Student: The target is a putative transcriptional regulatory protein from Mycobacterium tuberculosis.

Target sequence: MTTWSAAMRQLREIGGEEAVRTFARRRIDAILADVAPADGPDDAALEAAAERIATALSKAGYVATTTRVGGPIHGVQICQHHCPVSHVAEEFPELCETEQQAMAEVLGTHVQRLATIVNGDCACTTHVPLSPAPSPRPPATSTEGASR

Starting minibinder: SSSSEIFDKEMDKKFKEINDVIKKNDKDAAKKVDKIAAKMYKIIAKYADDDDELKDLAELIELIFILALKKLKKKK

The predicted pose of the binder on its target:
């Protein structure tokens, strides 16, 4: 456990924040290496990609699941119920930051980290916004406008 | 666990040894870094709890050694 902390501190001492970010990014990239990116921006593609991310994270020890949430902010949440690096992520936020960045890249969209184990929450929760219910469009914009 | 404490203590000692070798930077520094690396890989192979921890620590150690060797070349 403290071996990780000593190693990360050693890496920072030798190569600075850039070296730490390089390791953190390589680590999450390896975890997600076989995860196919979202096949499009539609809700089904995003949900399928989120499930693939959760599966890959679970293979790496995060015990991750997905949960669909409703209400004003419709979305799917990737919930990581265990963090195998929680003991170092407090001192090295690059680990969590690169994780979020890598998820956003796989999904092709912005994601919101709502909760983290290092802040004392029960799980790390990443919210993937999905399209809201279709909003009504004004009829004046939907038809054969004069400027076809 | 007590195995986790032994692992941490042994690895911490090796990290201190790397730092000392880099600071001294004598003509044998690169060989000493390589020898320390080999010992650290044996320690993680013996004590790592699972394949994911082994992979993470091996990657981290590899990056440390790459940068350590670059630092030795660049300074001298």
């Amino acid at each position: 456990m403290t071996t990780w902390s000593a190693a990360m501190r050693q890496l920072r001492e030798i190569g600075g924040e850039e070296a730490v970010r390089t390791f953190a990014r390589r680590r999450i990239d390896a975890i997600l290496a076989d995860v196919a990116p979202a096949d499009g921006p539609d809700d089904a593609a995003l949900e399928a990609a989120a499930e693939r991310i959760a599966t890959a994270l679970s293979k790496a020890g995060y015990v991750a699941t997905t949960t669909r949430v409703g209400g004003p902010i419709h979305g799917v949440q990737i919930c990581q119920h265990h963090c195998p690096v929680s003991h170092v992520a407090e001192e090295f936020p690059e680990l969590c930051e690169t994780e979020q960045q890598a998820m956003a890249e796989v999904l092709g969209t912005h994601v919101q980290r709502l909760a983290t184990i290092v802040n004392g929450d029960c799980a790390c929760t990443t919210h993937v916004p999905l399209s809201p219910a279709p909003s009504p469009r004004p009829p004046a914009t939907s038809t054969e406008g004069a400027s076809r | 666990s007590s195995s986790s404490e032994i692992f941490d203590k042994e690895m911490d000692k090796k990290f201190k040894e790397i730092n000392d070798v880099i600071k001294k930077n004598d003509k044998d520094a690169a060989k000493k870094v390589d020898k320390i690396a080999a010992k650290m890989y044996k320690i993680i192979a013996k004590y790592a709890d699972d394949d994911d921890e082994l992979k993470d620590l091996a990657e981290l150690i590899e990056l440390i050694f790459i940068l350590a060797l670059k630092k030795l070349k660049k300074k001298k």

Tutor: The structures and outcomes here are computed rather than measured, so every effect on binding is a prediction.

Student: What does E to D at binder position 59 do?

Tutor: The calculation strongly favors it, and this mutant becomes the parent. The shorter acid on helix 3 rests against target F23, which glutamate only grazed. Binder D8 and M11 lose interactions with target T3, however, so the contacts don't readily explain the gain.

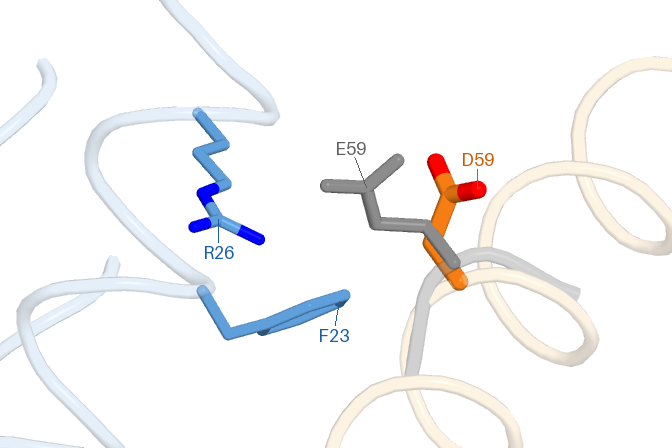
E to D at position 59, old side chain gray and new orange, with target F23 and R26 in blue. The close-ups each come from a single predicted structure, whose polar contacts are dashed; the description keeps to bonds found in a majority of the models.

Student: And D to F at position 56?

Tutor: The modelled interface deteriorates sharply. Both side chains reach target W4 and R27 from helix 3, but the uncharged ring cannot keep the salt bridge to R27, which is the likely cost.

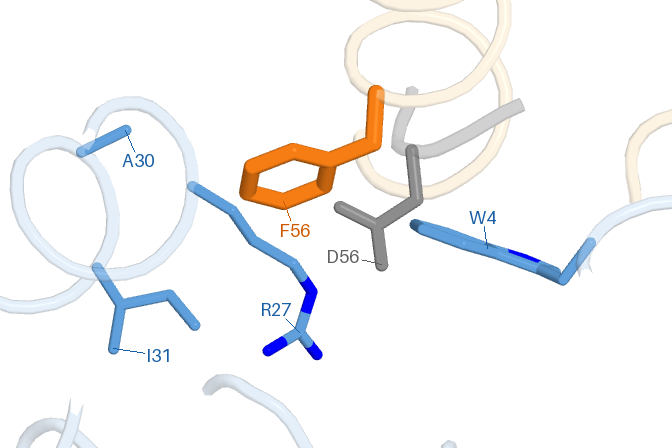
D to F at position 56, near target W4 and R27.

Student: What about D to V at position 8?

Tutor: It is predicted to be tolerated, with no real change, so the parent stays. Valine on helix 1 extends the contact from target T3 to M1 and T2, apparently to little effect.

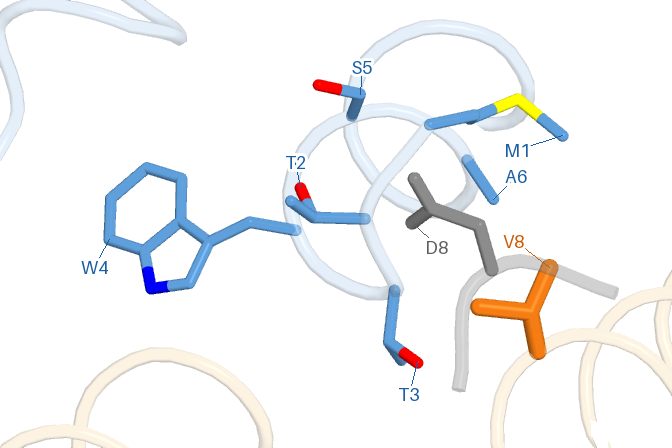
D to V at position 8, beside target M1, T2 and T3.

Student: Suppose K to R at position 55 comes with I to V at position 64?

Tutor: That mutant is far inferior by the score. Arginine loses lysine's faint touch on target A30, while valine keeps target Q10 and L11 but no longer reaches A7. Thinner packing along helix 3 is plausible, though neither swap is isolated.

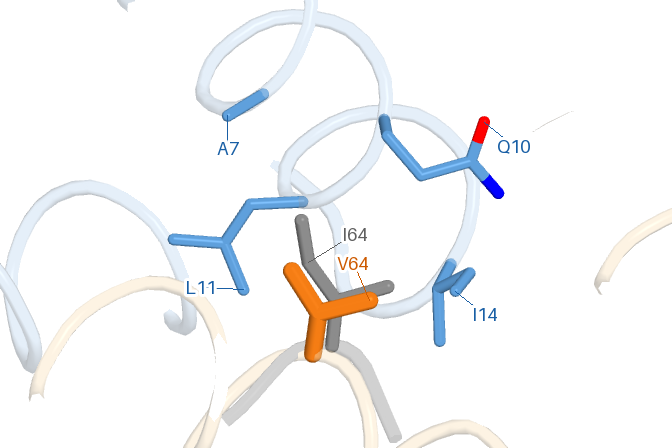
I to V at position 64, with target A7, Q10 and L11.

Student: How about S to D at position 4 with L to F at position 57?

Tutor: The pair is computed to be unfavorable. Aspartate gives up serine's hydrogen bonds to the target backbone at M1 and T3. Phenylalanine keeps target W4 and adds T3, but either swap could be responsible.

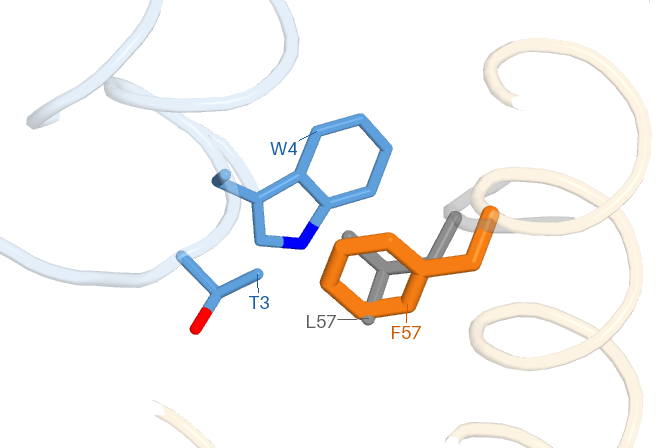
L to F at position 57, beside target T3 and W4.

Student: What happens with N to F at position 19?

Tutor: It is predicted to be very damaging. Asparagine on helix 1 hydrogen-bonds to target Q10, whereas the ring lies against target E13. A nonpolar group beside an acid seems a poor replacement for that bond.

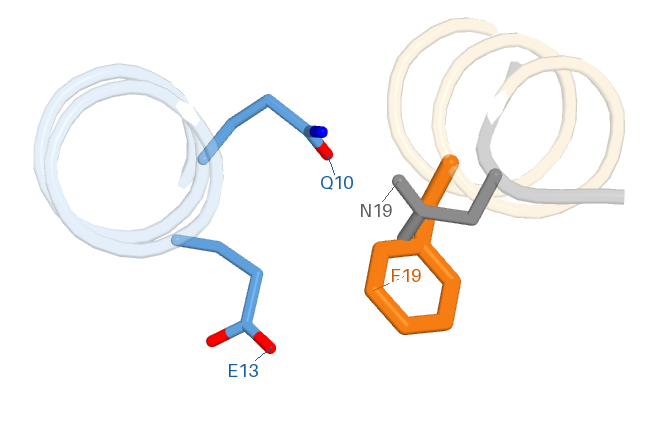
N to F at position 19, with target Q10 and E13.

Student: And A to T at position 68?

Tutor: The modelled interface improves, making this the new parent. Both residues merely brush target I14 from helix 3, and binder D59 loosens its contact with target F23, so the contacts leave the benefit unexplained.

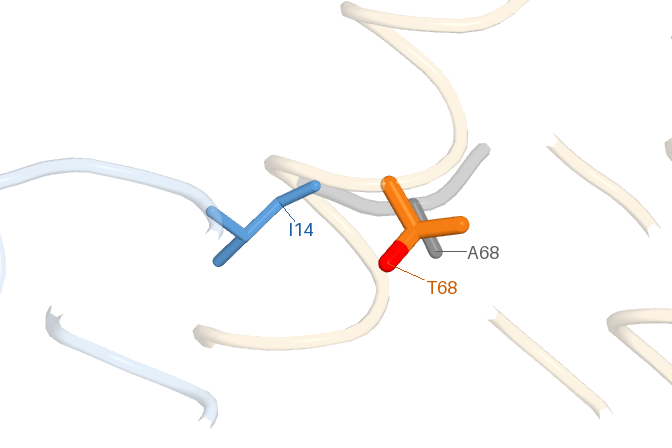
A to T at position 68, near target I14.

Student: What of L to F at position 57 with K to R at position 71?

Tutor: The calculation strongly disfavors them. Phenylalanine again adds target T3, and arginine keeps lysine's contact with target I14 while hydrogen-bonding to the backbone there and at E13. These added contacts don't account for the decline.

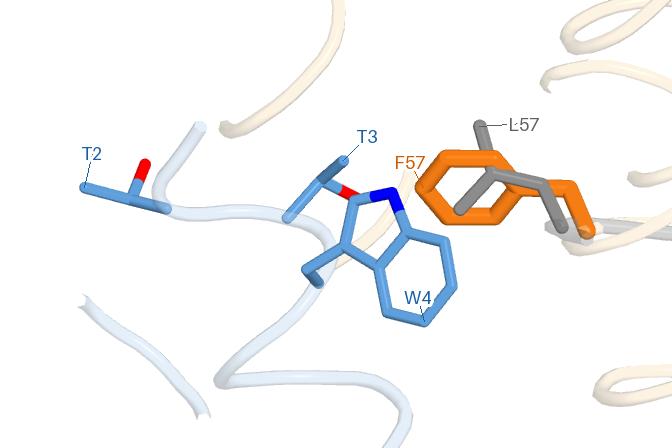
L to F at position 57, with target T2, T3 and W4.

Student: How does I to S at position 64 fare?

Tutor: It is computed to be highly unfavorable. Isoleucine fits against target A7, Q10 and L11, while small, polar serine hardly reaches the surface. This patch appears to need nonpolar bulk.

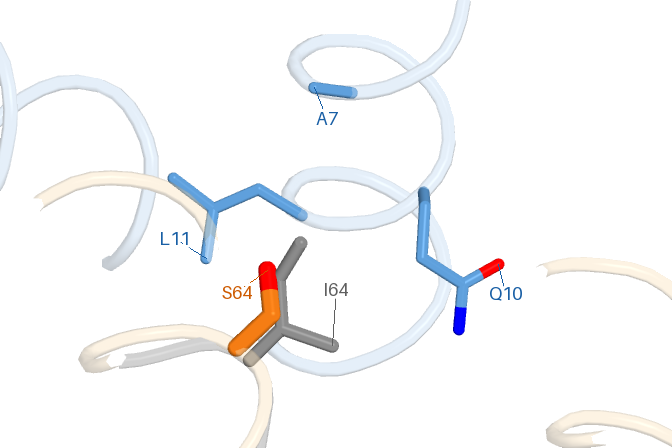
I to S at position 64, facing target A7, Q10 and L11.

Student: And F to M at position 15, together with E to A at position 53?

Tutor: This mutant is far inferior to the parent by the score. Methionine retains target A7 and Q10 but loses A6. Alanine removes glutamate's hydrogen bonds from helix 3 to target T2 and W4. Either loss could matter.

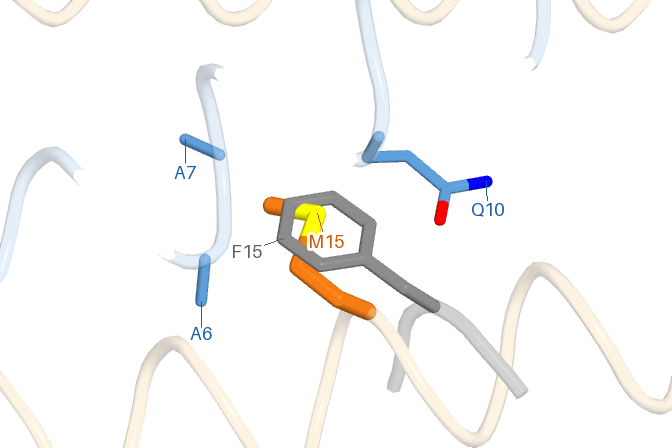
F to M at position 15, beside target A6, A7 and Q10.

Student: What does D to I at position 56 give?

Tutor: A large deterioration of the modelled interface. Isoleucine keeps target W4 and R27 and adds F23 and I31, but the salt bridge disappears. As with phenylalanine, nonpolar contact seems unable to replace the charge pair.

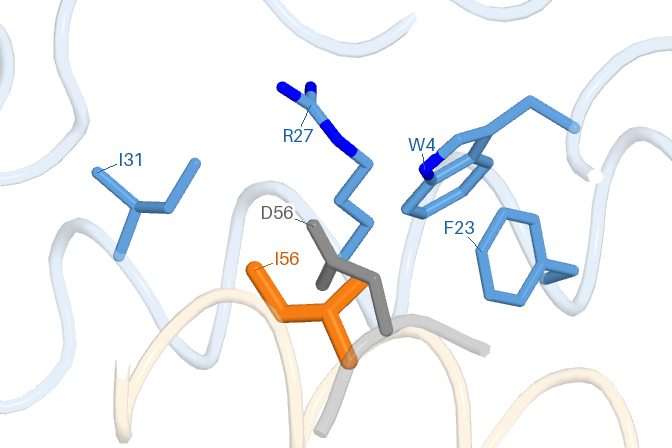
D to I at position 56, among target W4, F23, R27 and I31.

Student: How about E to N at position 53 plus L to V at position 67?

Tutor: Together they are predicted to be severely damaging. Valine keeps target I14 and gains L11, but the shorter, neutral asparagine loses the hydrogen bonds to target T2 and W4. Suspicion again falls on losing binder E53, although it is never swapped alone.

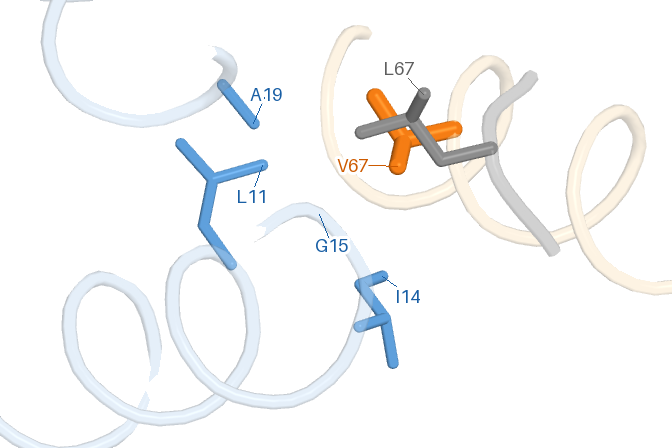
L to V at position 67, near target L11 and I14.

Student: And S to T at position 4?

Tutor: The computed effect is neutral, and the parent keeps serine. Threonine also carries a hydroxyl and preserves the hydrogen bond to the backbone of target M1. It gains contact with target T3, while binder E53 loses its bond to target W4.

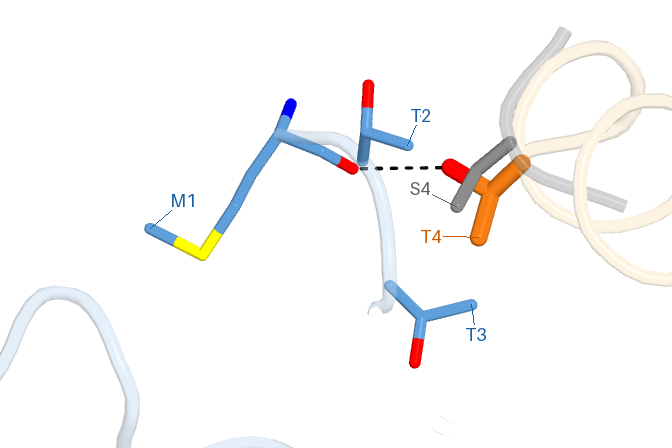
S to T at position 4, with target M1, T2 and T3.

Student: What about F to Y at position 15?

Tutor: The calculation disfavors it. The ring still covers target A6, A7 and Q10, but elsewhere binder E53, L60 and K71 lose interactions with target W4, L11 and I14, respectively. Accommodating the hydroxyl may shift the binder.

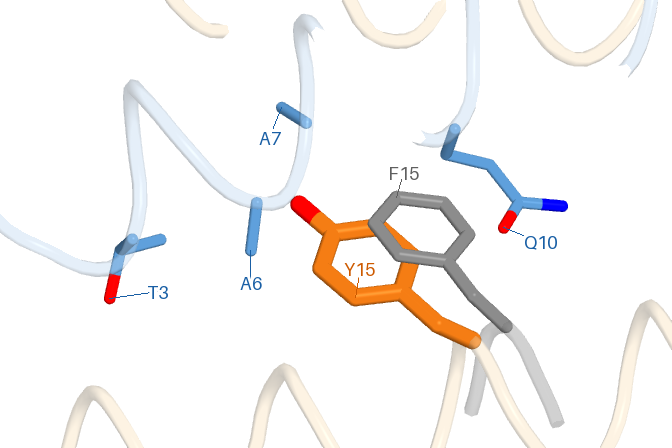
F to Y at position 15, facing target A6, A7 and Q10.

Student: What comes of L to R at position 60?

Tutor: It is computed to be very unfavorable. Leucine sits amid target W4, A7, M8, L11 and F23. The mutant cannot be placed reliably, so its contacts are unknown, but burying a charge in that hydrophobic patch would probably be costly.

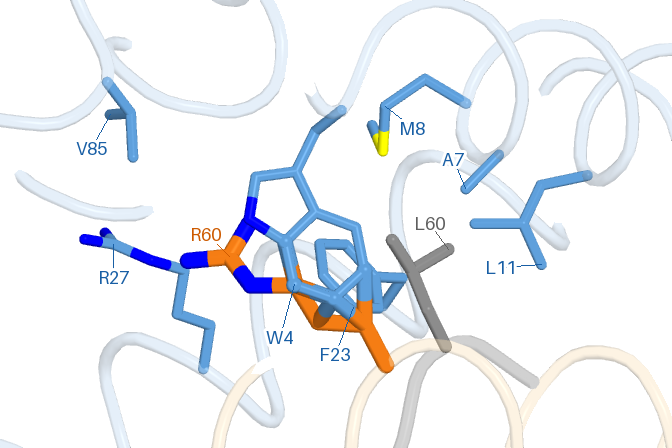
L to R at position 60, with target W4, A7, M8, L11 and F23.

Student: And F to I at position 15 with L to F at position 57?

Tutor: The modelled interface deteriorates greatly. Isoleucine keeps target A6, A7 and Q10, and phenylalanine adds target T3 and A7, so the contacts offer no clear cause. Every mutant carrying F57 is disfavored, but always with a companion swap.

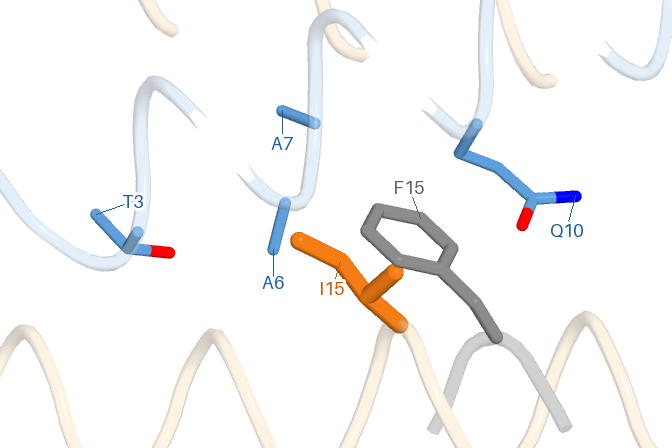
F to I at position 15, near target A6, A7 and Q10.

Student: What about D to Q at position 52 with D to L at position 59?

Tutor: The pair is predicted to be advantageous, and both enter the parent. The aspartates only skimmed the target. Glutamine now meets target I31 and A60, and leucine lies against target F23, R26 and R27. Fuller packing from helix 3 may explain the gain, but the credit can't be divided.

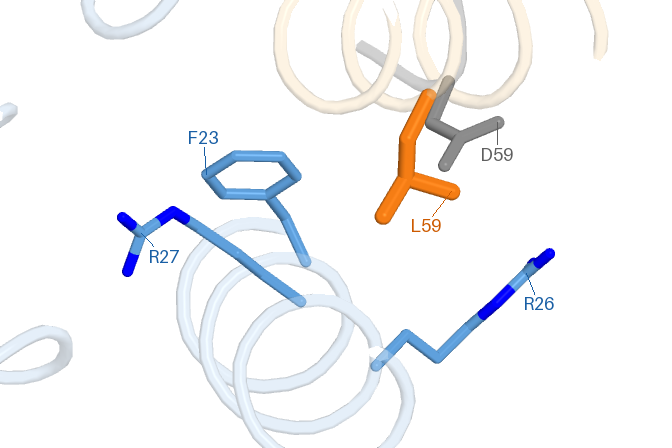
D to L at position 59, beside target F23, R26 and R27.

Student: And F to M at position 7?

Tutor: It is about level with the parent by the score, so phenylalanine stays. Methionine largely gives up the ring's contact with target T3, suggesting that this helix 1 contact contributes little.

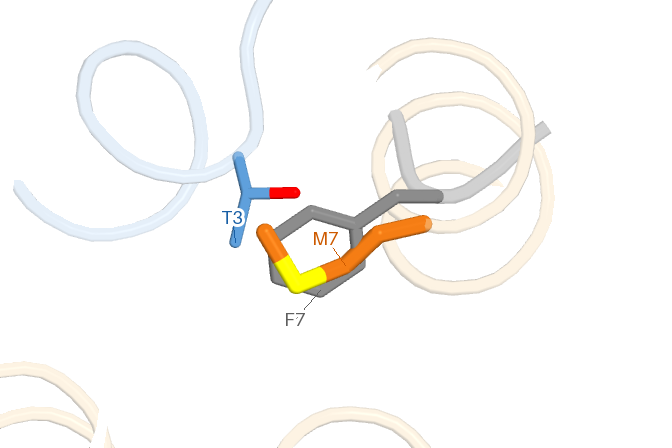
F to M at position 7, near target T3.

Student: Which design is best overall?

Tutor: The one carrying D to Q at position 52, E to L at position 59 by way of D, and A to T at position 68. The calculation strongly favors it over the start, and its interface is confidently modelled.

Final sequence: SSSSEIFDKEMDKKFKEINDVIKKNDKDAAKKVDKIAAKMYKIIAKYADDDQELKDLALLIELIFILTLKKLKKKK

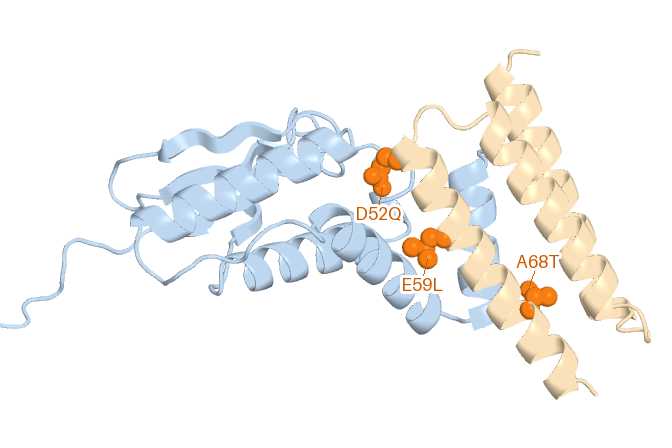
The final complex, target pale blue and binder pale orange, with side chains that differ from the start as orange spheres.

Student: So what does this target want from a binder?

Tutor: The predictions favor a nonpolar face on helix 3, with binder L60 in the patch around target W4, L11 and F23, and binder I64 reaching target A7. On helix 1, they prefer phenylalanine at position 15, over target A6, A7 and Q10.

Around that core, they favor polar partners: an acid at position 56 for target R27, asparagine at 19 for target Q10, and probably glutamate at 53 for target T2 and W4. Binder Q52 and L59 are favored as a pair, as is T68 alone, while positions 4, 7 and 8 tolerate the swaps tried.

They argue against arginine at 60, a small polar residue at 64, tyrosine at 15, and trading the polar interactions at 19 or 56 for hydrophobic contact. Phenylalanine at 57 deserves caution, and touching more target residues does not by itself improve predicted binding.